# Fitting a minibinder to an antibiotic biosynthesis monooxygenase

The surface covered by this binder is a largely helical patch on an antibiotic biosynthesis monooxygenase from Pseudomonadota. Together with a neighboring strand and loops, it presents nonpolar side chains, including a tryptophan, alongside several acidic residues and an arginine.

Target sequence: MLTLIAYLHAKPEKREALEQILRSLVEPTRLEPDCIDYHFHRSVDDPNLFMFYENWRSRESLDQHLAMPHLANFWEHRLDYLESDVDLQFFEMQSALPVSA

The starting design, a minibinder of 84 residues: MKMSMREKFEFFKGLIEEALTNPEKAKEKLLEVELSDEEKIEMLEGLLGKTFVNLLIAKDEEERKKVERIKEIIKEFIKVIKNR

This is the structural model for those sequences.
Amino acid sequence: MLTLIAYLHAKPEKREALEQILRSLVEPTRLEPDCIDYHFHRSVDDPNLFMFYENWRSRESLDQHLAMPHLANFWEHRLDYLESDVDLQFFEMQSALPVSA
Amino acid sequence: MKMSMREKFEFFKGLIEEALTNPEKAKEKLLEVELSDEEKIEMLEGLLGKTFVNLLIAKDEEERKKVERIKEIIKEFIKVIKNR
Repeated sequence: MLTLIAYLHAKPEKREALEQILRSLVEPTRLEPDCIDYHFHRSVDDPNLFMFYENWRSRESLDQHLAMPHLANFWEHRLDYLESDVDLQFFEMQSALPVSA
Repeated sequence: MKMSMREKFEFFKGLIEEALTNPEKAKEKLLEVELSDEEKIEMLEGLLGKTFVNLLIAKDEEERKKVERIKEIIKEFIKVIKNR
């Protein structure tokens, strides 16, 4: 399992447009078979900062997601909306999943 | 007869890798694969999008130059399809 945290910092005047674009990615991404978690967040302290918390079955499945046609327009036009380019951070979970009853 | 999304992804990734050393053979395979022009362009545009991610995470100039070359290959493939 591979975790991706993606930070997106909007230009103030583009914040609402960016939010709508990013929100539209959620349902198509969750339908991808190898998507474990895909959660869209806005910062509580900075209204122009958004974050995706994502878990994927493997690095290969994340690479396939990043090449999906429904993301192509976002990648092409992202700098029209962003104060700085996307910040991508990759993690492997080191704690076990919780034991449940 | 119909390729899955996974099969399409692997096919186009393989074409791009081949084009690094044998661009004419890769173009031949691109034109011969039984997909519509619309499907080919969709897949190539997705892979082009991923090159922006690869540039963001490139660790050195050598890796960045390889990604830039891959980006140009993908753009050329799209142009080949649109111009026939």

The binder meets this surface with its first and third helices. Helix 1 lies near target residues E60, Q64, A67 and M68, while helix 3 runs from P69 across L66 and W75 toward F90. All structures and outcomes here are computed predictions, and none comes from an experiment. Each variant is made from the running best, initially the starting design, and compared with it.

## 1. E42H and L56P

In binder helix 3, E42 rests against target P69 and L56 against target D85. Substituting histidine and proline, respectively, is predicted to diminish binding greatly. No reliable complex emerges, plausibly because proline disrupts helical hydrogen bonding, although the two effects are not separated. The starting design stays.

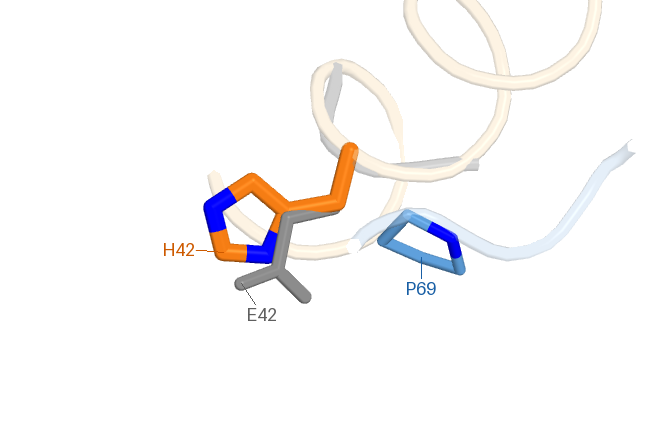
E42H near target P69, overlaid on the earlier pose, with the old side chain gray, the new one orange and the target blue. Here and below, any dashes link polar atoms that lie close in one sampled model; the description keeps to bonds found in a majority of the models.

## 2. F52L

Binder F52 lies against target W75 and R78. With leucine in its place, predicted binding is reduced. L52 keeps W75 but loses R78, and new contacts from binder L56 to target V86 and L88 apparently do not compensate. Reaching the arginine seems to matter, and the substitution is dropped.

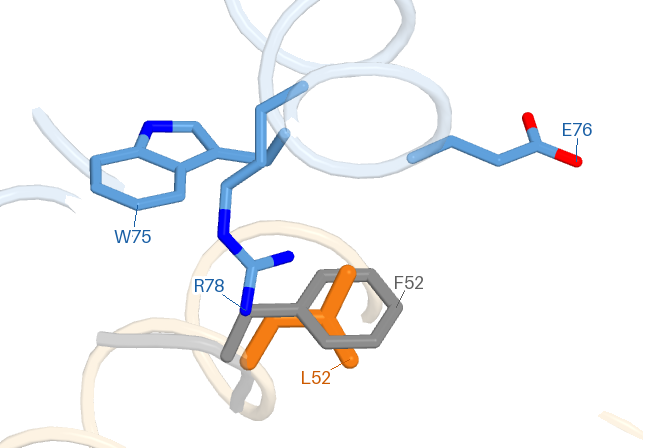
F52L beside target W75, E76 and R78.

## 3. E45K and K50A

Binder E45 only grazes target A72, whereas K50 lies along D63, L66 and A67 and forms a salt bridge with D63. The double substitution is expected to hurt badly and is discarded. The binder's placement becomes uncertain, perhaps because alanine lacks the long hydrocarbon stem with which lysine covers this surface.

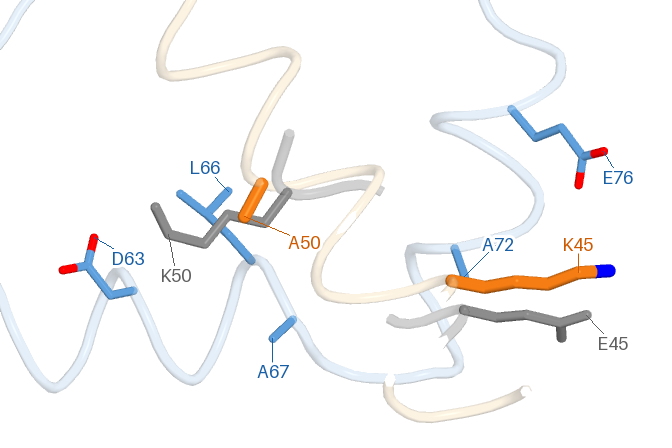
K50A and E45K with target D63, L66, A67 and A72.

## 4. F9W, E45H and G49L

Binder F9 contacts target Q64 and A67, while E45 and G49 brush A72 and W75, respectively. Enlarging all three gives a variant that is far inferior by the score. It has no dependable binding mode and is set aside. Crowding is a possible cause, but no single substitution can be blamed.

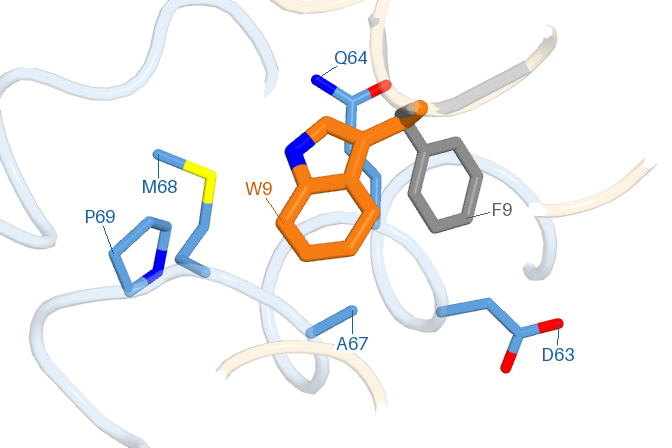
F9W overlaid on the earlier pose, near target Q64, A67 and M68.

## 5. L47F, F52D and E68K

Binder L47 touches target A67, F52 touches W75 and R78, and binder E68, in helix 4, has no lasting target contact. Together these substitutions are predicted to improve binding, and the variant becomes the running best.

F47 stays on A67, and D52 forms a salt bridge with R78. Binder L56 picks up W75, while the bridges from binder R6 to target E60 and binder K50 to target D63 disappear. Pairing an acid with the arginine is a plausible source of the gain, though it is not isolated.

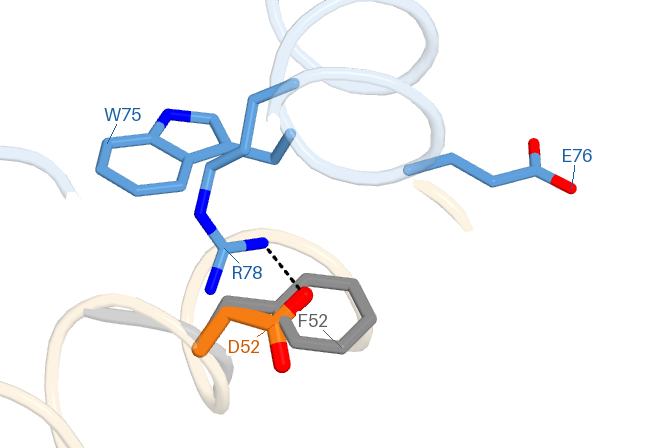
F52D with target W75, E76 and R78.

## 6. R6Q and L56N

In the running best, binder R6 pairs with target D34, and L56 contacts W75 and D85. Placing amides at both positions sharply reduces predicted binding, so neither is kept. The complex cannot be modelled with confidence. Removing a charge pair and setting a polar group against tryptophan could each contribute.

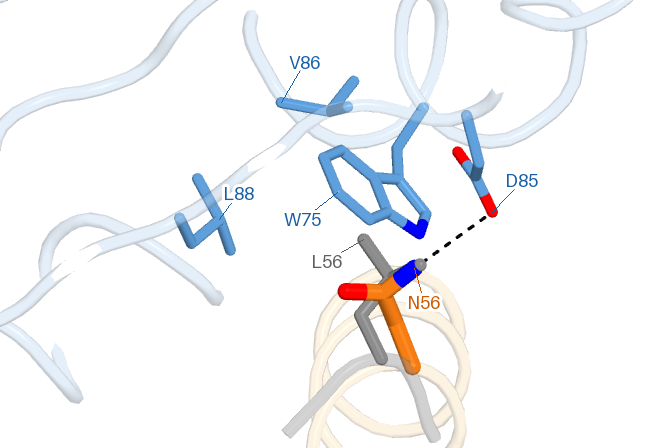
L56N among target W75, D85, V86 and L88.

## 7. F47M, D52Q and L56K

These helix 3 positions meet target A67 (F47), R78 (D52), and W75 and D85 (L56). The combination is predicted to impair binding severely and is rejected. No clear pose results. Glutamine lacks the charge that complements R78, and lysine probably suits the tryptophan's surroundings less well than leucine.

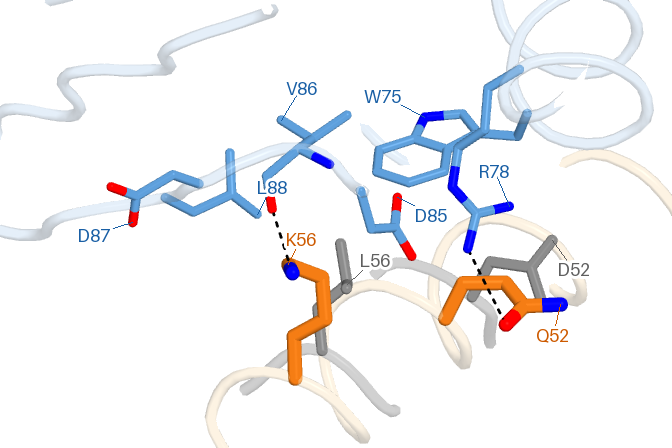
L56K and D52Q near target W75, R78 and D85.

## 8. E42A

Binder E42, which leans on target P69, is shortened to alanine. Predicted binding is essentially unchanged. A42 still touches P69, and binder M43 joins it there, suggesting that this contact has little need of a carboxylate. The running best retains E42.

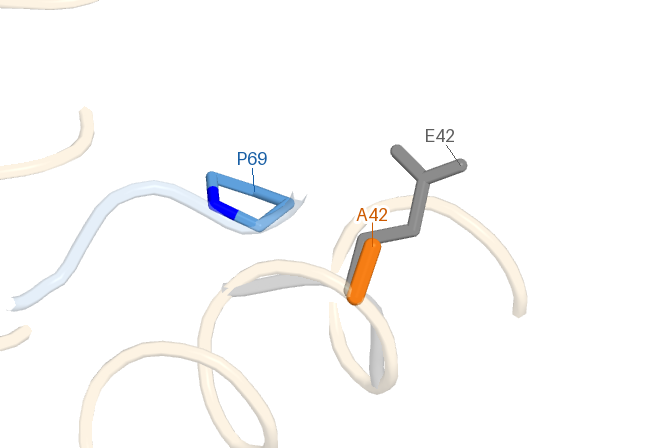
E42A next to target P69.

## 9. E45K, G46V and F47V

Binder E45 skims target A72, G46 lies lightly against L66 through P69 and A72, and F47 contacts A67. Changing all three is expected to hurt greatly, and none is adopted. The binder finds no trustworthy placement. A glycine so near the target may leave no room for branched valine.

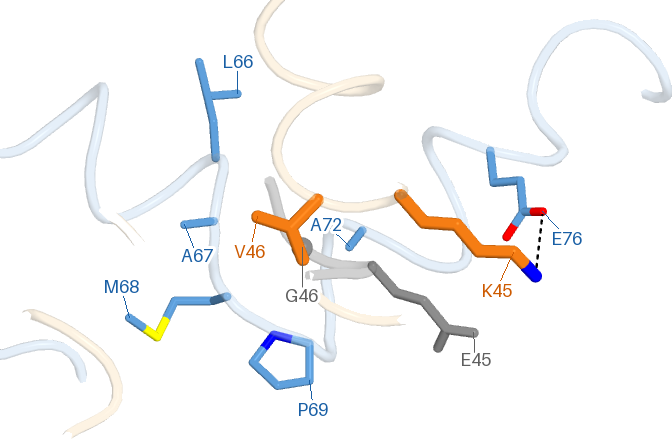
G46V and E45K facing target L66, A67, M68, P69 and A72.

## 10. F9Q and V53F

Binder F9 now contacts target D63, Q64 and A67, and V53 contacts L66 and W75. With glutamine and phenylalanine in their places, predicted binding is about the same, so the running best stands.

Q9 hydrogen bonds to the backbone of Q64 but gives up D63 and A67. F53 extends its reach to target L4, L88 and F90. A gain at one site may offset a loss at the other, or both may be neutral; a broader contact surface is no guarantee of improvement.

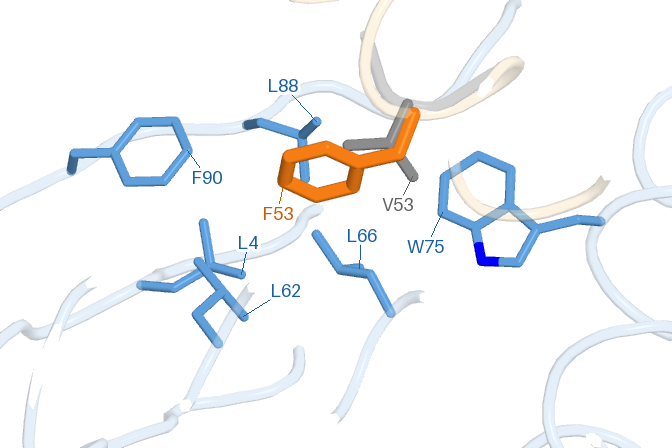
V53F among target L4, L66, W75, L88 and F90.

## 11. R6E, F9Y and K50A

Binder R6 bridges to target D34, F9 meets D63, Q64 and A67, and K50 spans D63, L66 and A67. This trio is predicted to diminish binding steeply and is discarded. The pose is unresolved. Charge reversal beside D34 and loss of the lysine's stem are both plausible causes, and tyrosine's own effect cannot be read here.

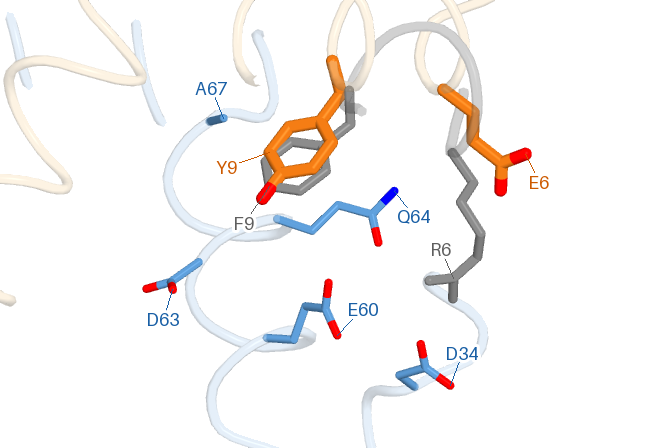
F9Y and R6E with target D34, E60, Q64 and A67.

## 12. E45K and V53A

Binder E45 sits at the fringe of target A72, and V53 rests on L66 and W75. Lysine and alanine together are predicted to boost binding, and both enter the running best.

The new residues keep the same partners, while binder L56 gains target L88. Alanine may stabilize the helix or let it settle closer, and lysine may suit the target's overall negative charge. The result also suggests that E45K is not solely responsible for the losses in variants 3 and 9.

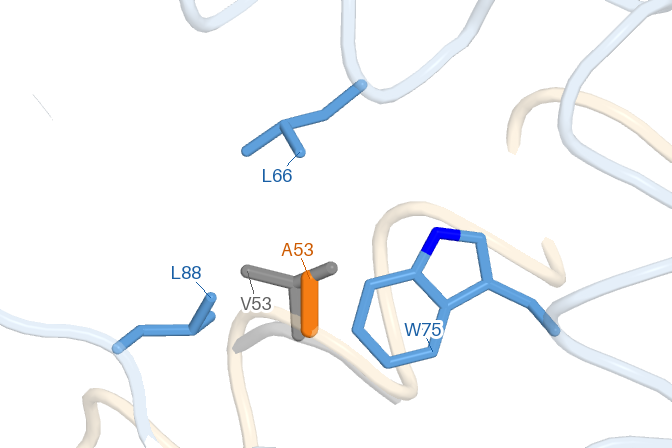
V53A beside target L66, W75 and L88.

## 13. K45A and F47L

Binder K45 makes glancing contact with target A72, and F47 lies on A67. Introducing alanine and restoring the original leucine gives a variant far inferior by the score. Both positions keep their partners, so the contacts do not explain the loss. K45 and F47 remain.

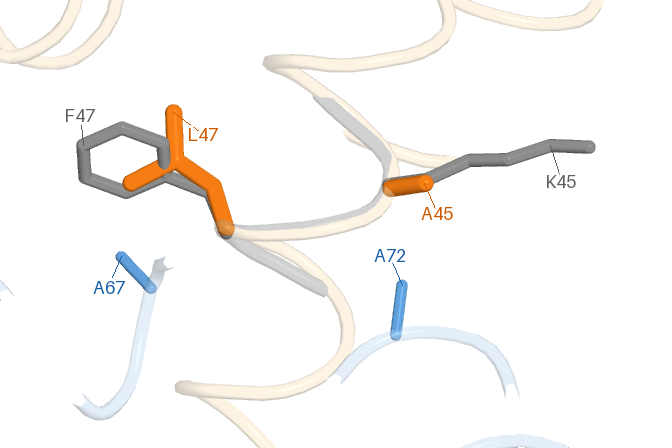
F47L and K45A with target A67 and A72.

## 14. F9W, G49A and K50L

Binder F9 and K50 share target D63 and A67, also reaching Q64 and L66, respectively, while G49 brushes L66 and W75. These substitutions are predicted to impair binding heavily and are dropped. No convincing complex forms. As in variant 4, positions 9 and 49 grow together, so crowding is possible, but losing K50 could also be responsible.

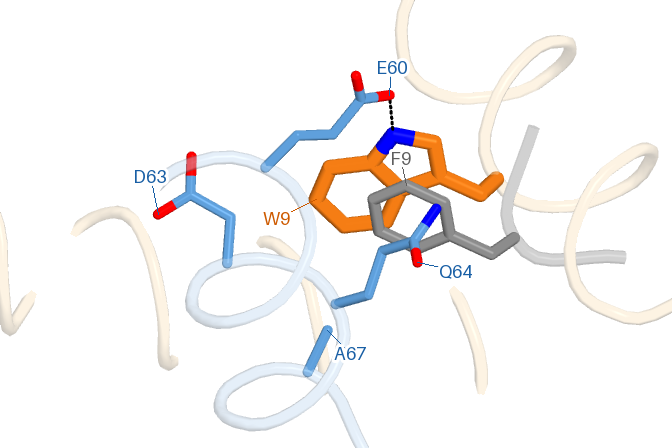
F9W near target E60, D63, Q64 and A67.

## 15. E42V and K45E

Binder E42 touches target P69, and K45 just reaches A72. Valine and glutamate at these sites are expected to hurt, and the running best is retained. The contacts persist and offer no explanation. Since position 42 tolerates alanine, the charge reversal at 45 is a reasonable suspect, although valine is also a poorer helix former.

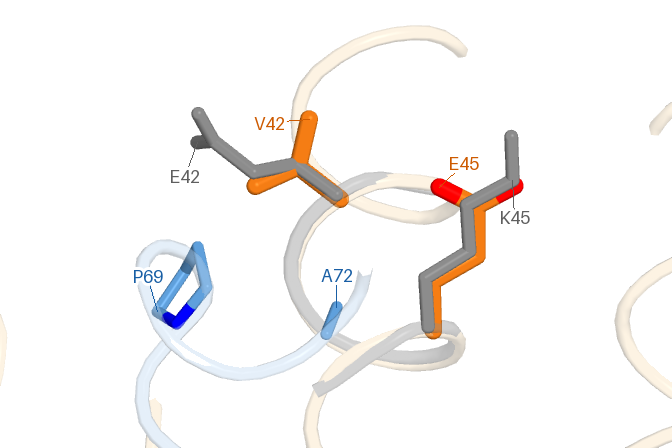
E42V and K45E beside target P69 and A72.

## 16. L56K

Binder L56 now nestles among target W75, D85, V86 and L88. With lysine as the only change, predicted binding is greatly reduced. The binder loses its well-defined placement, probably because burying a charge in this mostly nonpolar site is costly. L56 stays, and its replacement may suffice to explain variant 7.

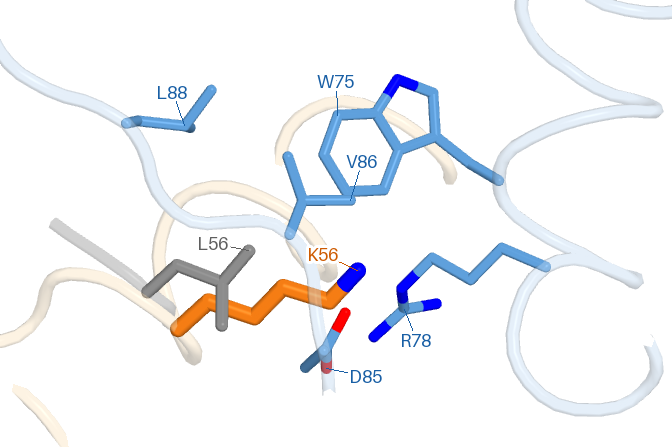
L56K overlaid on the earlier pose, among target W75, D85, V86 and L88.

## 17. M43Y and D52I

Binder M43 grazes target P69, while D52 contacts W75 and bridges to R78. This pair of substitutions is predicted to diminish binding and is not kept. Y43 makes fuller contact with P69, but I52 retains only W75, and binder L56 loses target L88. As in variant 2, losing R78 is a likely cost.

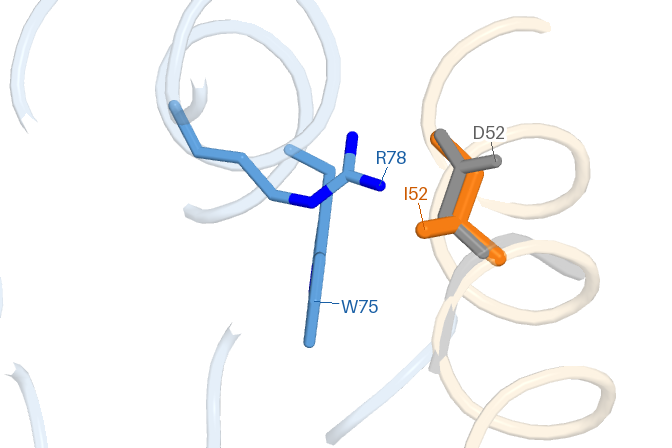
D52I with target W75 and R78.

## 18. F9Y

Binder F9, lying against target D63, Q64 and A67, acquires a hydroxyl group. The substitution is expected to help and is carried forward.

Y9 keeps Q64 and A67 and exchanges D63 for target M68. The ring may fit better there, enough to outweigh a new approach between the like charges of binder E10 and target E60. The loss in variant 11 therefore probably stems from R6E, K50A or both.

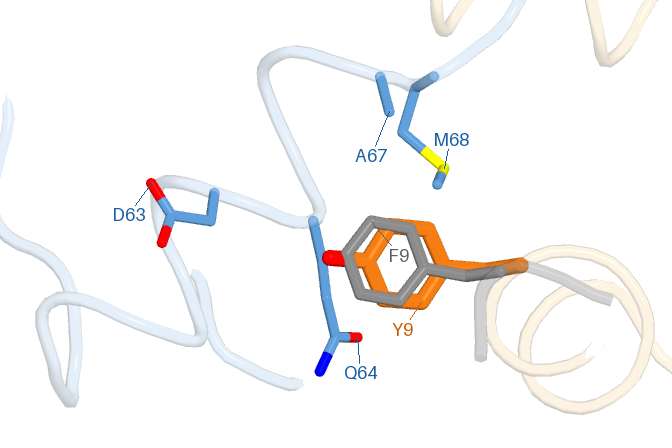
F9Y with target D63, Q64, A67 and M68.

## 19. G46L and F47E

Binder G46 lightly contacts target L66 through P69 and A72, and F47 covers A67. With leucine and glutamate here, predicted binding is drastically reduced, and the variant is rejected. Its position on the target is uncertain. Bulk at 46 may obstruct close approach, as in variant 9, and a carboxylate is probably a poor partner for alanine.

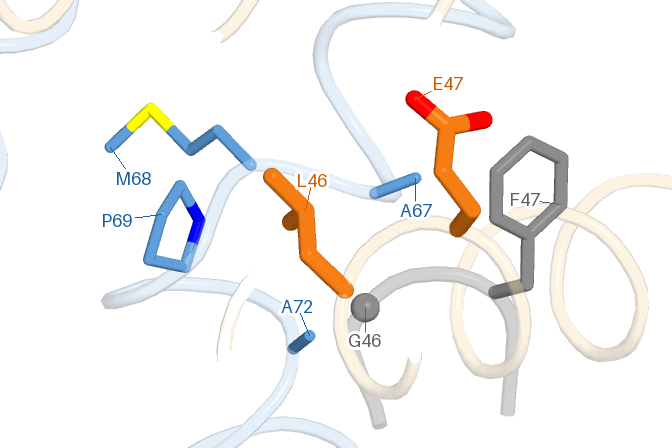
G46L and F47E facing target A67, M68, P69 and A72.

## The final design and what the target favors

The overall best is variant 18, which carries F9Y, E45K, L47F, F52D, V53A and E68K. Its predicted binding is greatly improved over the start, and its interface is modelled with confidence.

Final sequence: MKMSMREKYEFFKGLIEEALTNPEKAKEKLLEVELSDEEKIEMLKGFLGKTDANLLIAKDEEERKKVKRIKEIIKEFIKVIKNR

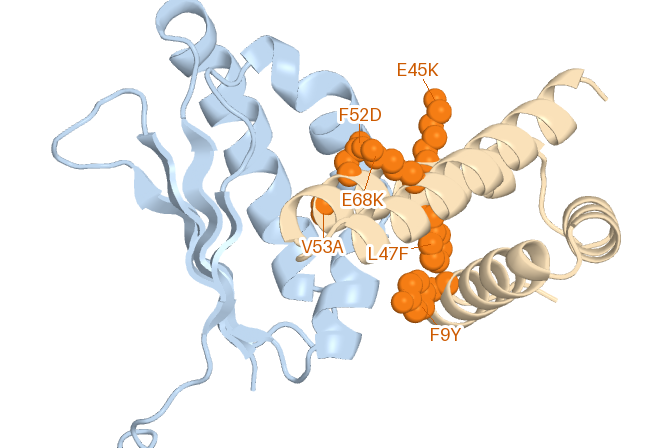
The final complex, with the target pale blue, the binder pale orange and side chains that differ from the start as orange spheres.

The predictions favor a helix that lays nonpolar groups across target L66, A67, W75 and L88. The clearest evidence comes from single substitutions. Binder position 56 favors leucine over a charged residue, position 9 favors tyrosine against target Q64, A67 and M68, and position 52 favors a side chain that reaches R78, as the final aspartate does through a salt bridge.

Combined substitutions give more tentative support to binder F47 on target A67, the long K50 side chain across D63, L66 and A67, and K45 together with a small residue at 53, though a large one there can be tolerated. Position 42 accepts alanine, and nothing shows that K68 contributes. Binder M5, R6, M43 and I57 complete the interface, with R6 pairing with target D34.

The predictions disfavor lysine at 56 and losing contact with R78. With less certainty, because other changes accompany them, they also argue against proline or asparagine at 56, replacing R6, F47 or K50, tryptophan at 9, and adding side chains at G46 or G49, where the binder helix passes close to the target.